The starting design was a 65-residue minibinder with two helices, modelled against a CheW-like domain-containing protein from Neosynechococcus sphagnicola.

Target sequence: MSQDFFYVYLRHSVKMVLPLDRTSEVISLQRGDICPIPGVAASLLGVVNQRGKLLWVLDLSDLLALPAFTTSPGLQDQLTLVVLADTAPTVGQMAVGQSERQLGCVVSALKGILPLEPDQFRGLPQKLSAASKAFLSGMAVIEKSPAAVLNVDAVLAAL

Starting binder sequence: NPFKDREMTLLEVVTVYAMHLAFENILEEHEDDDSEDAKRKKKIAREMLKIIYKIFKENGWDPDQ

A model of the two together, with the target as the first chain:
């Protein structure tokens, strides 16, 4: 049985998939729209105002310890965010009076949505660094190319 | 094994795995090709896969699981 995943690129063309039913939307914003919050993890870029509510913004490449580029991003740089949620969004589900954790995750590019079969998934090396292993549930093979599988619950729990 | 005494970063894992898949694809693409160029490519791919499997084994990684 296949399941649908968002397929994204992170820094250095690292491929990642995340469950489609754990994403609520994709948004684009400028780097300067993010309000930094002092005293939080470096991978938490800050908060944005999303339709009158605060949304935390996490850089997935930083969280997974992918090397930074030598050039600092500008305030007018466009960012693509995939918004993670505790449960799949449906019409009416948790829509009235319900607080739900949401997290905007910066990716380098959104490539699309694709089904993955269970036999495309693989385990992680035992010696993968703890910083990355804590937030991944495995690897996947897509068209003879590897992708990391995000552990959405682990990411949301670390906030 | 350059990773014998340290943890692998995610970038290193993805890189090694991509190399593994690429060399396997060379063997599949040239499975029935007996030309001298194909033979050379397949020989190199087999040698590289031996090194990569050693890295997988030493890092507790089964690429088929």
């Amino acid at each position: 049985m296949s399941q649908d995943f968002f397929y994204v690129y992170l820094r250095h063309s690292v491929k990642m998939v995340l469950p489609l039913d754990r994403t609520s939307e994709v948004i684009s914003l400028q780097r300067g729209d993010i309000c930094p919050i002092p005293g939080v993890a470096a991978s938490l870029l800050g908060v944005v105002n999303q339709r009158g509510k605060l949304l935390w913004v996490l850089d997935l490449s930083d969280l997974l310890a992918l090397p930074a580029f030598t050039t600092s991003p500008g305030l007018q740089d466009q960012l693509t965010l995939v918004v993670l949620a505790d449960t799949a969004p449906t019409v009416g589900q948790m829509a009235v009076g319900q607080s739900e954790r949401q997290l905007g995750c910066v990716v380098s590019a959104l490539k699309g949505i694709l089904p993955l079969e269970p036999d495309q998934f693989r385990g992680l090396p035992q010696k993968l660094s703890a910083a990355s292993k804590a937030f991944l549930s495995g690897m996947a093979v897509i068209e003879k190319s590897p992708a990391a599988v995000l552990n959405v619950d682990a990411v949301l729990a670390a906030l | 094994n350059p990773f014998k005494d340290r943890e692998m970063t995610l970038l290193e894992v993805v890189t090694v795995y991509a190399m593994h898949l690429a060399f396997e694809n060379i063997l599949e693409e040239h499975e029935d090709d007996d030309s001298e160029d194909a033979k050379r490519k397949k020989k190199i791919a087999r040698e590289m896969l031996k090194i990569i499997y050693k890295i997988f084994k030493e890092n507790g990684w089964d690429p088929d699981q």

The binder's first helix lay across a largely nonpolar surface and reached target Lys144, while its terminal regions hydrogen-bonded to the target loop running from Arg122 to Ser129. All structures and effects here came from computation, not experiment. Each mutant was compared with the baseline, the best design up to that point.

## Mutant 1: Tyr17Phe and Asp64Tyr

Binder Tyr17, in the first helix, rested on target Met139, Val141 and Pro146, while Asp64, in the tail, grazed target Arg122. With both substituted, predicted binding stayed level with the baseline. Phe17 kept its partners and added Arg122, whereas Tyr64 found no steady contact. Neither substitution was kept.

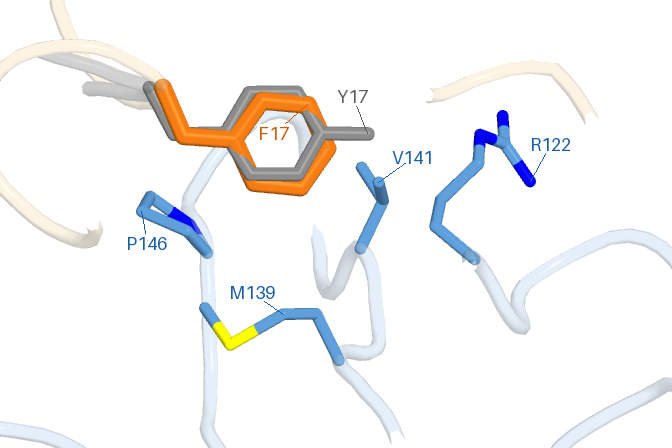
Tyr17Phe near target Arg122, Met139, Val141 and Pro146, with the old side chain gray, the new one orange and target residues blue. Only one of the repeated predictions is pictured each time, with dashes for its possible hydrogen bonds; the discussion ignores those that don't recur across predictions.

## Mutant 2: Asp64Arg

This substitution reversed the binder's charge beside target Arg122. Our model estimated that binding was essentially unchanged. Arg64 also only brushed Arg122, suggesting that charge mattered little here.

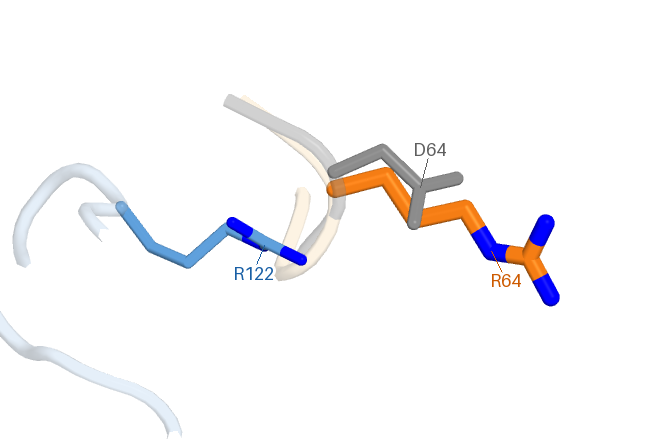
Asp64Arg beside target Arg122.

## Mutant 3: Glu7Asp, Val13Phe and Trp61Phe

Binder Glu7, in the opening loop, touched target Ser129. Helical Val13 and the tail's Trp61 both leaned on target Pro125, and Trp61 hydrogen-bonded to the backbone of target Gly123. The predicted effect on binding was an improvement, making this the new baseline.

Asp7 now met target Lys127 and Leu128, Phe13 extended to Leu128 and Met139, and Phe61 lay along Gly123, Leu124 and Pro125 without the hydrogen bond. Binder Asn59 gained a backbone bond to Lys127. Broader nonpolar packing may have helped, but no single substitution could be credited.

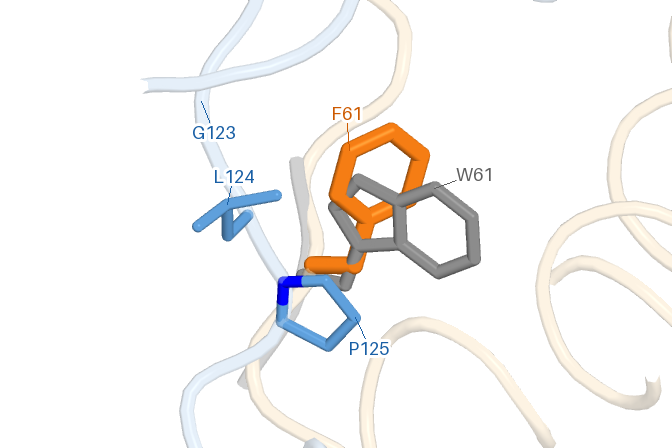
Trp61Phe against target Gly123, Leu124 and Pro125.

## Mutant 4: Phe61Tyr

Binder Phe61 covered target Gly123 through Pro125, and tyrosine added a hydroxyl to its ring. Predicted binding fell below the baseline. Tyr61 restored the Gly123 hydrogen bond, and binder Tyr17 reached target Val141, but binder Leu21 lost target Val141 and Pro146. The bond perhaps failed to repay the disturbed packing.

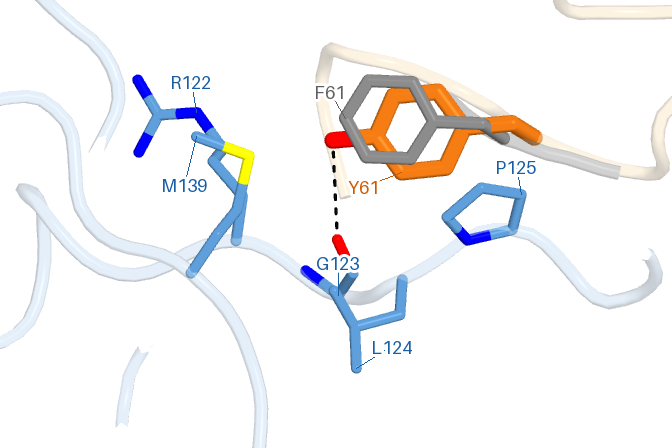
Phe61Tyr with target Arg122 through Pro125 and Met139.

## Mutant 5: Leu11Trp, Asn25Gln and Phe61Leu

In the first helix, Leu11 touched target His12 and Pro67, and Asn25 hydrogen-bonded to target Lys144. Binder Phe61 lay against the target's Pro125 loop. Our model estimated that replacing all three greatly diminished binding. No reliable pose emerged, leaving the responsible substitution unidentified.

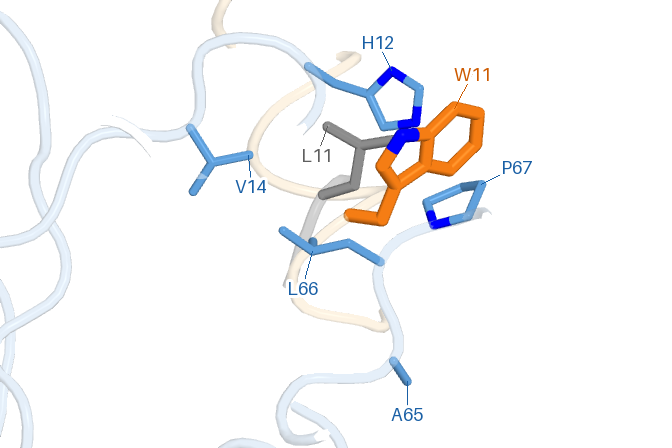
Leu11Trp near target His12, Val14, Leu66 and Pro67.

## Mutant 6: Leu10Met

Binder Leu10, early in the first helix, nestled among target Leu64, Leu66 and Leu136. The computed effect of methionine was a large reduction in binding, and the binder could not be placed with confidence. Methionine is also nonpolar, so this patch probably favored leucine's compact, branched shape.

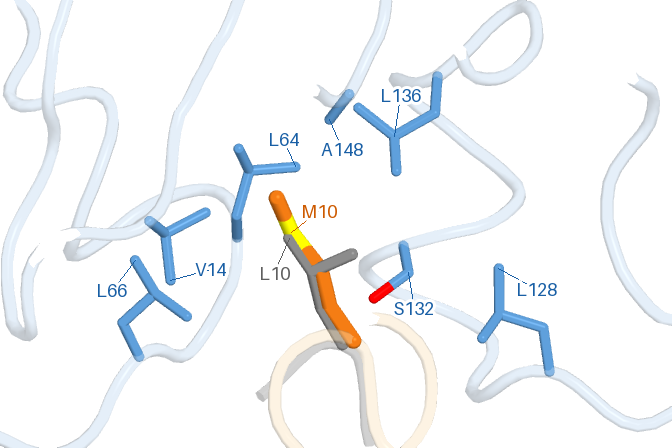
Leu10Met among target Val14, Leu64, Leu66, Leu128 and Leu136.

## Mutant 7: Pro63Glu

Pro63, in the binder's tail, made a backbone hydrogen bond to target Arg122. With glutamate, predicted binding dropped far below the baseline. Glu63 scarcely met Arg122 despite its opposite charge, and binder Leu21 lost target Pro146, although Tyr17 gained target Val141. Proline's rigid ring may have held the tail in position for bonding.

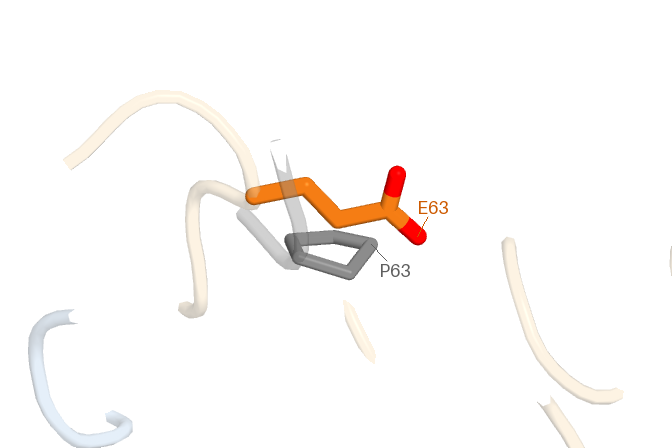
Pro63Glu, with no target residue close enough to draw.

## Mutant 8: Met8Ile and Asp64Gln

Met8, in the binder's opening loop, paired its backbone with target Lys127 and Ser129, while Asp64 skimmed target Arg122. Our model estimated that these substitutions left binding about the same. Ile8 kept the backbone bonds and touched target Leu128, which binder Asp7 lost, and Gln64 remained peripheral. Bonding through the backbone probably made position 8 tolerant.

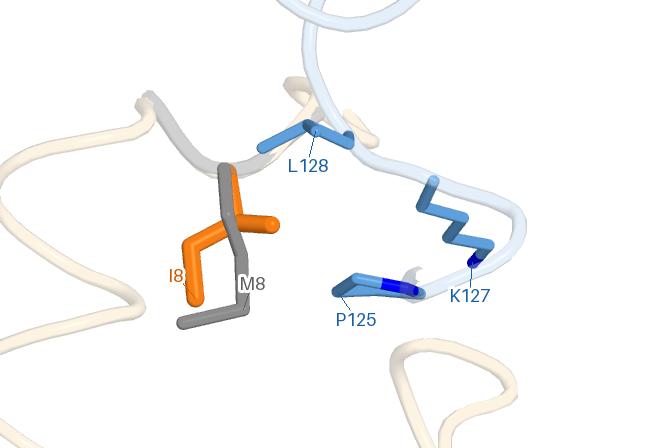
Met8Ile near target Pro125, Lys127 and Leu128.

## Mutant 9: Leu10Gln

Glutamine brought a polar amide to binder position 10, which faced target Leu64, Leu66 and Leu136. The predicted effect on binding was a severe reduction, with no dependable pose. Glutamine lacks leucine's shape, and these nonpolar neighbors likely offered its amide no hydrogen-bond partners.

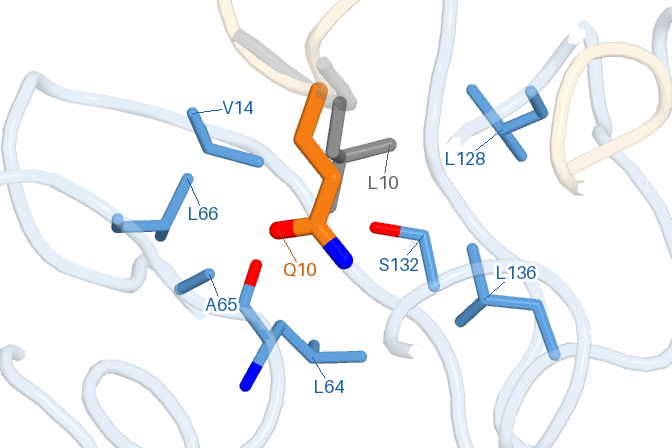
Leu10Gln laid onto the earlier design's pose, near target Leu64, Leu66 and Leu136.

## Mutant 10: Pro63Arg and Gln65Arg

Binder Pro63 bonded to target Arg122, while the terminal Gln65 lightly touched target Phe121 through Gly123. Predicted binding went sharply down against the baseline. Neither new arginine held a steady contact. Losing proline could explain this, and repulsion from Arg122 may have contributed.

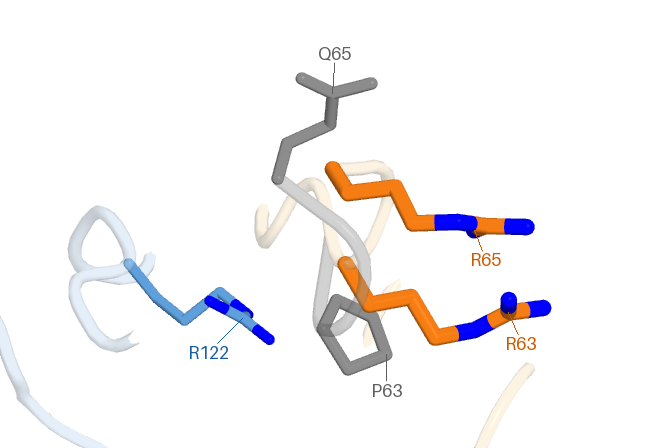
Pro63Arg and Gln65Arg with target Arg122.

## Mutant 11: Lys4His, Leu10Tyr and Phe13Tyr

Binder Lys4, in the opening loop, grazed target Lys127. Leu10 occupied the leucine patch, and Phe13 covered target Pro125, Leu128 and Met139. Our model estimated that this combination weakened binding greatly, and it gave no trustworthy pose. Given the earlier mutants at position 10, Leu10Tyr was a plausible but unproven cause.

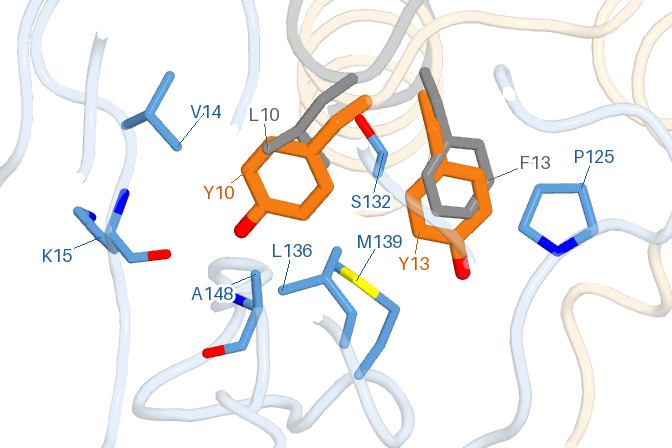
Leu10Tyr and Phe13Tyr laid onto the earlier design's pose, near target Val14, Pro125, Leu136 and Met139.

## Mutant 12: Glu28Arg and Pro63Phe

Glu28, far along the binder's first helix, formed a salt bridge with target Lys144, and Pro63 bonded to target Arg122. The computed effect on binding was a reduction. Arg28 put positive charge beside Lys144, and Phe63 only brushed Arg122. Either change could have been costly.

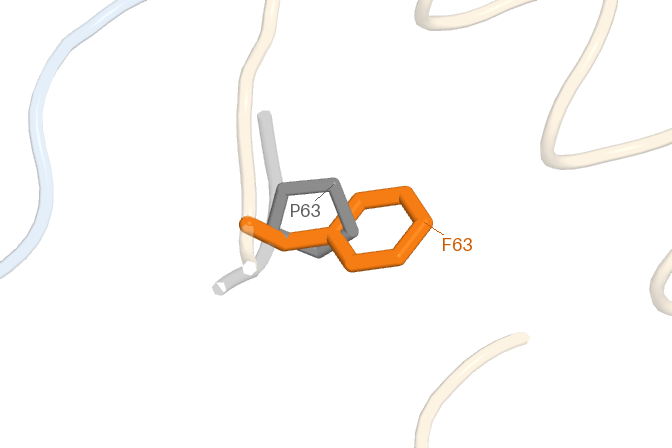
Pro63Phe, with no target residue close enough to draw.

## Mutant 13: Tyr17Phe

In this baseline, binder Tyr17 rested on target Met139 and Pro146. With its hydroxyl removed, predicted binding rose, and the mutant became the baseline. Phe17 also engaged target Val141, suggesting that a plain ring suited this nonpolar surface. In mutant 1, Asp64Tyr or the different background may have masked the benefit.

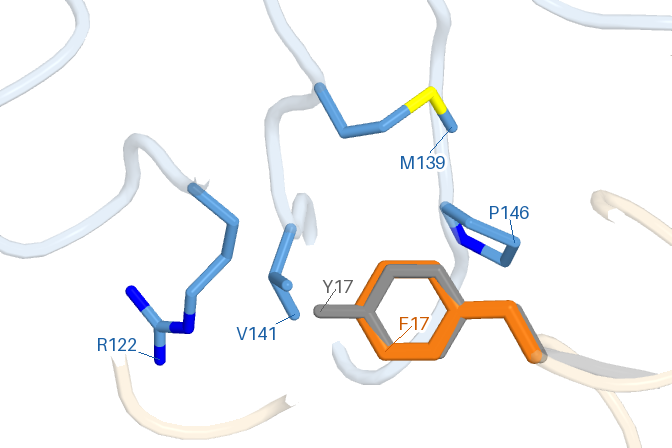
Tyr17Phe with target Arg122, Met139, Val141 and Pro146.

## Mutant 14: Met8Leu, Ala18Gly and Asp64Lys

Binder Met8 backbone-bonded to target Lys127 and Ser129, helical Ala18 touched target Pro146, and Asp64 grazed target Arg122. Our model estimated that the substitutions made little difference to binding, and none was kept. Leu8 preserved the bonds, Gly18 and Lys64 made only glancing contact, and binder Phe61 lost a contact with Arg122. Positions 8 and 64 again appeared permissive.

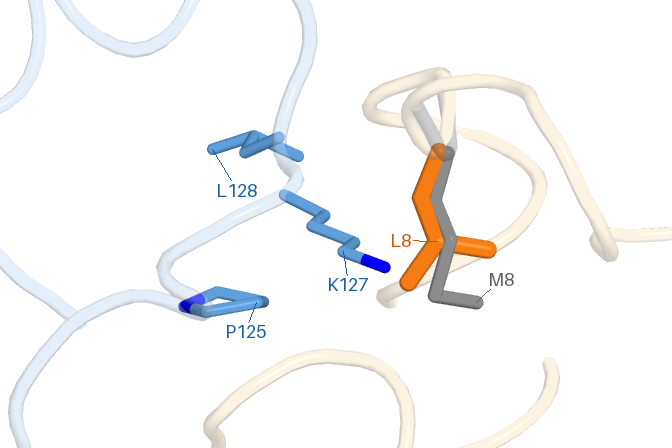
Met8Leu near target Pro125, Lys127 and Leu128.

## Mutant 15: Arg6Tyr

Arg6, in the binder's opening loop, had only slight contact with target Lys127. The predicted effect of tyrosine was a large reduction in binding, with no credible pose. So marginal a contact did not explain the loss.

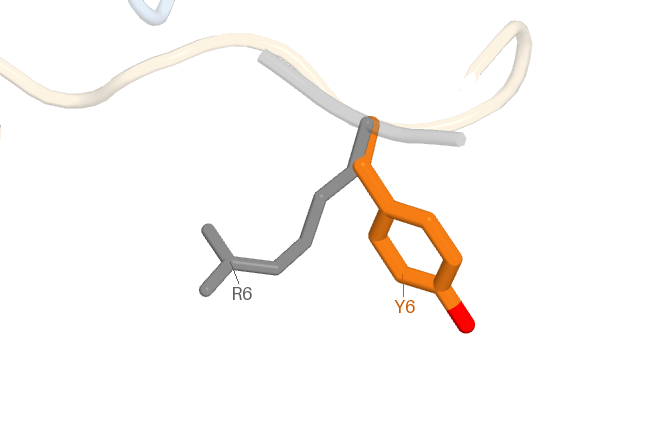
Arg6Tyr laid onto the earlier design's pose, with no target residue close enough to draw.

## Mutant 16: Ala18Gly and Asn59Ala

Binder Ala18 touched target Pro146. Asn59, in the second helix, backbone-bonded to target Gln126 and Lys127 and leaned against the latter. Predicted binding went up against the baseline, and both substitutions were kept.

Gly18 hardly reached Pro146, while Ala59 retained the backbone bonds. Binder Glu58 gained a salt bridge with target Lys127, and Lys4 lost its backbone bond there. The smaller alanine may have made room for that bridge, though it was never tested alone.

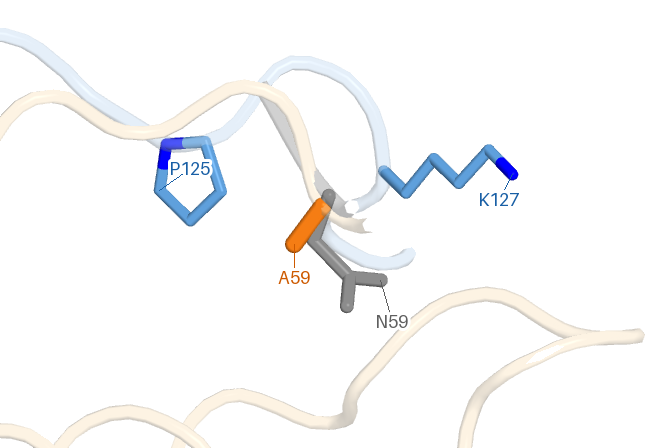
Asn59Ala near target Pro125 and Lys127.

## What the predictions favored

Mutant 16 was the best design, with a confidently modelled interface and far better predicted binding than the start. It carried Glu7Asp, Val13Phe, Tyr17Phe, Ala18Gly, Asn59Ala and Trp61Phe.

Final binder sequence: NPFKDRDMTLLEFVTVFGMHLAFENILEEHEDDDSEDAKRKKKIAREMLKIIYKIFKEAGFDPDQ

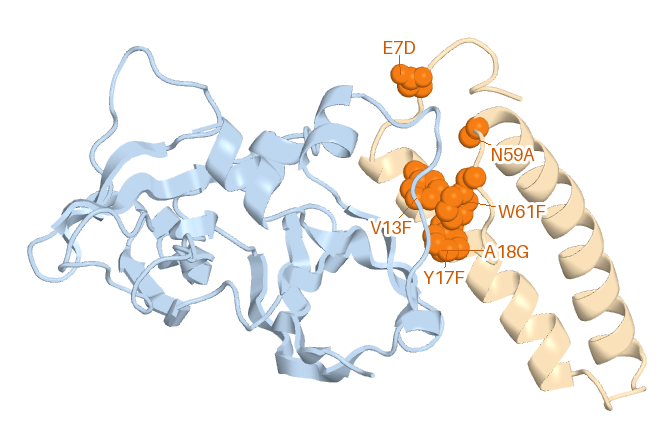
The final complex, with the target pale blue, the binder pale orange and side chains that differ from the start as orange spheres.

The predictions favored a nonpolar face on the binder's first helix: leucine at 10 against the target's leucine patch, and phenylalanine at 13 and 17 over target Pro125, Met139, Val141 and Pro146, flanked by Leu11 and Leu21. In the tail they favored Phe61 beside target Pro125 and proline at 63.

Backbone bonds from binder positions 8, 59, 60, 63 and 65 held the target's Arg122 to Ser129 loop. Binder Glu28 and Asn25 met target Lys144, and Glu58 met target Lys127, so acidic or polar partners appeared to suit these lysines. Binder positions 8 and 64 tolerated variety.

The models argued against replacing binder Leu10 or Pro63, adding a hydroxyl to Phe61, introducing tyrosine at 6 and, less certainly, placing positive charge beside target Lys144.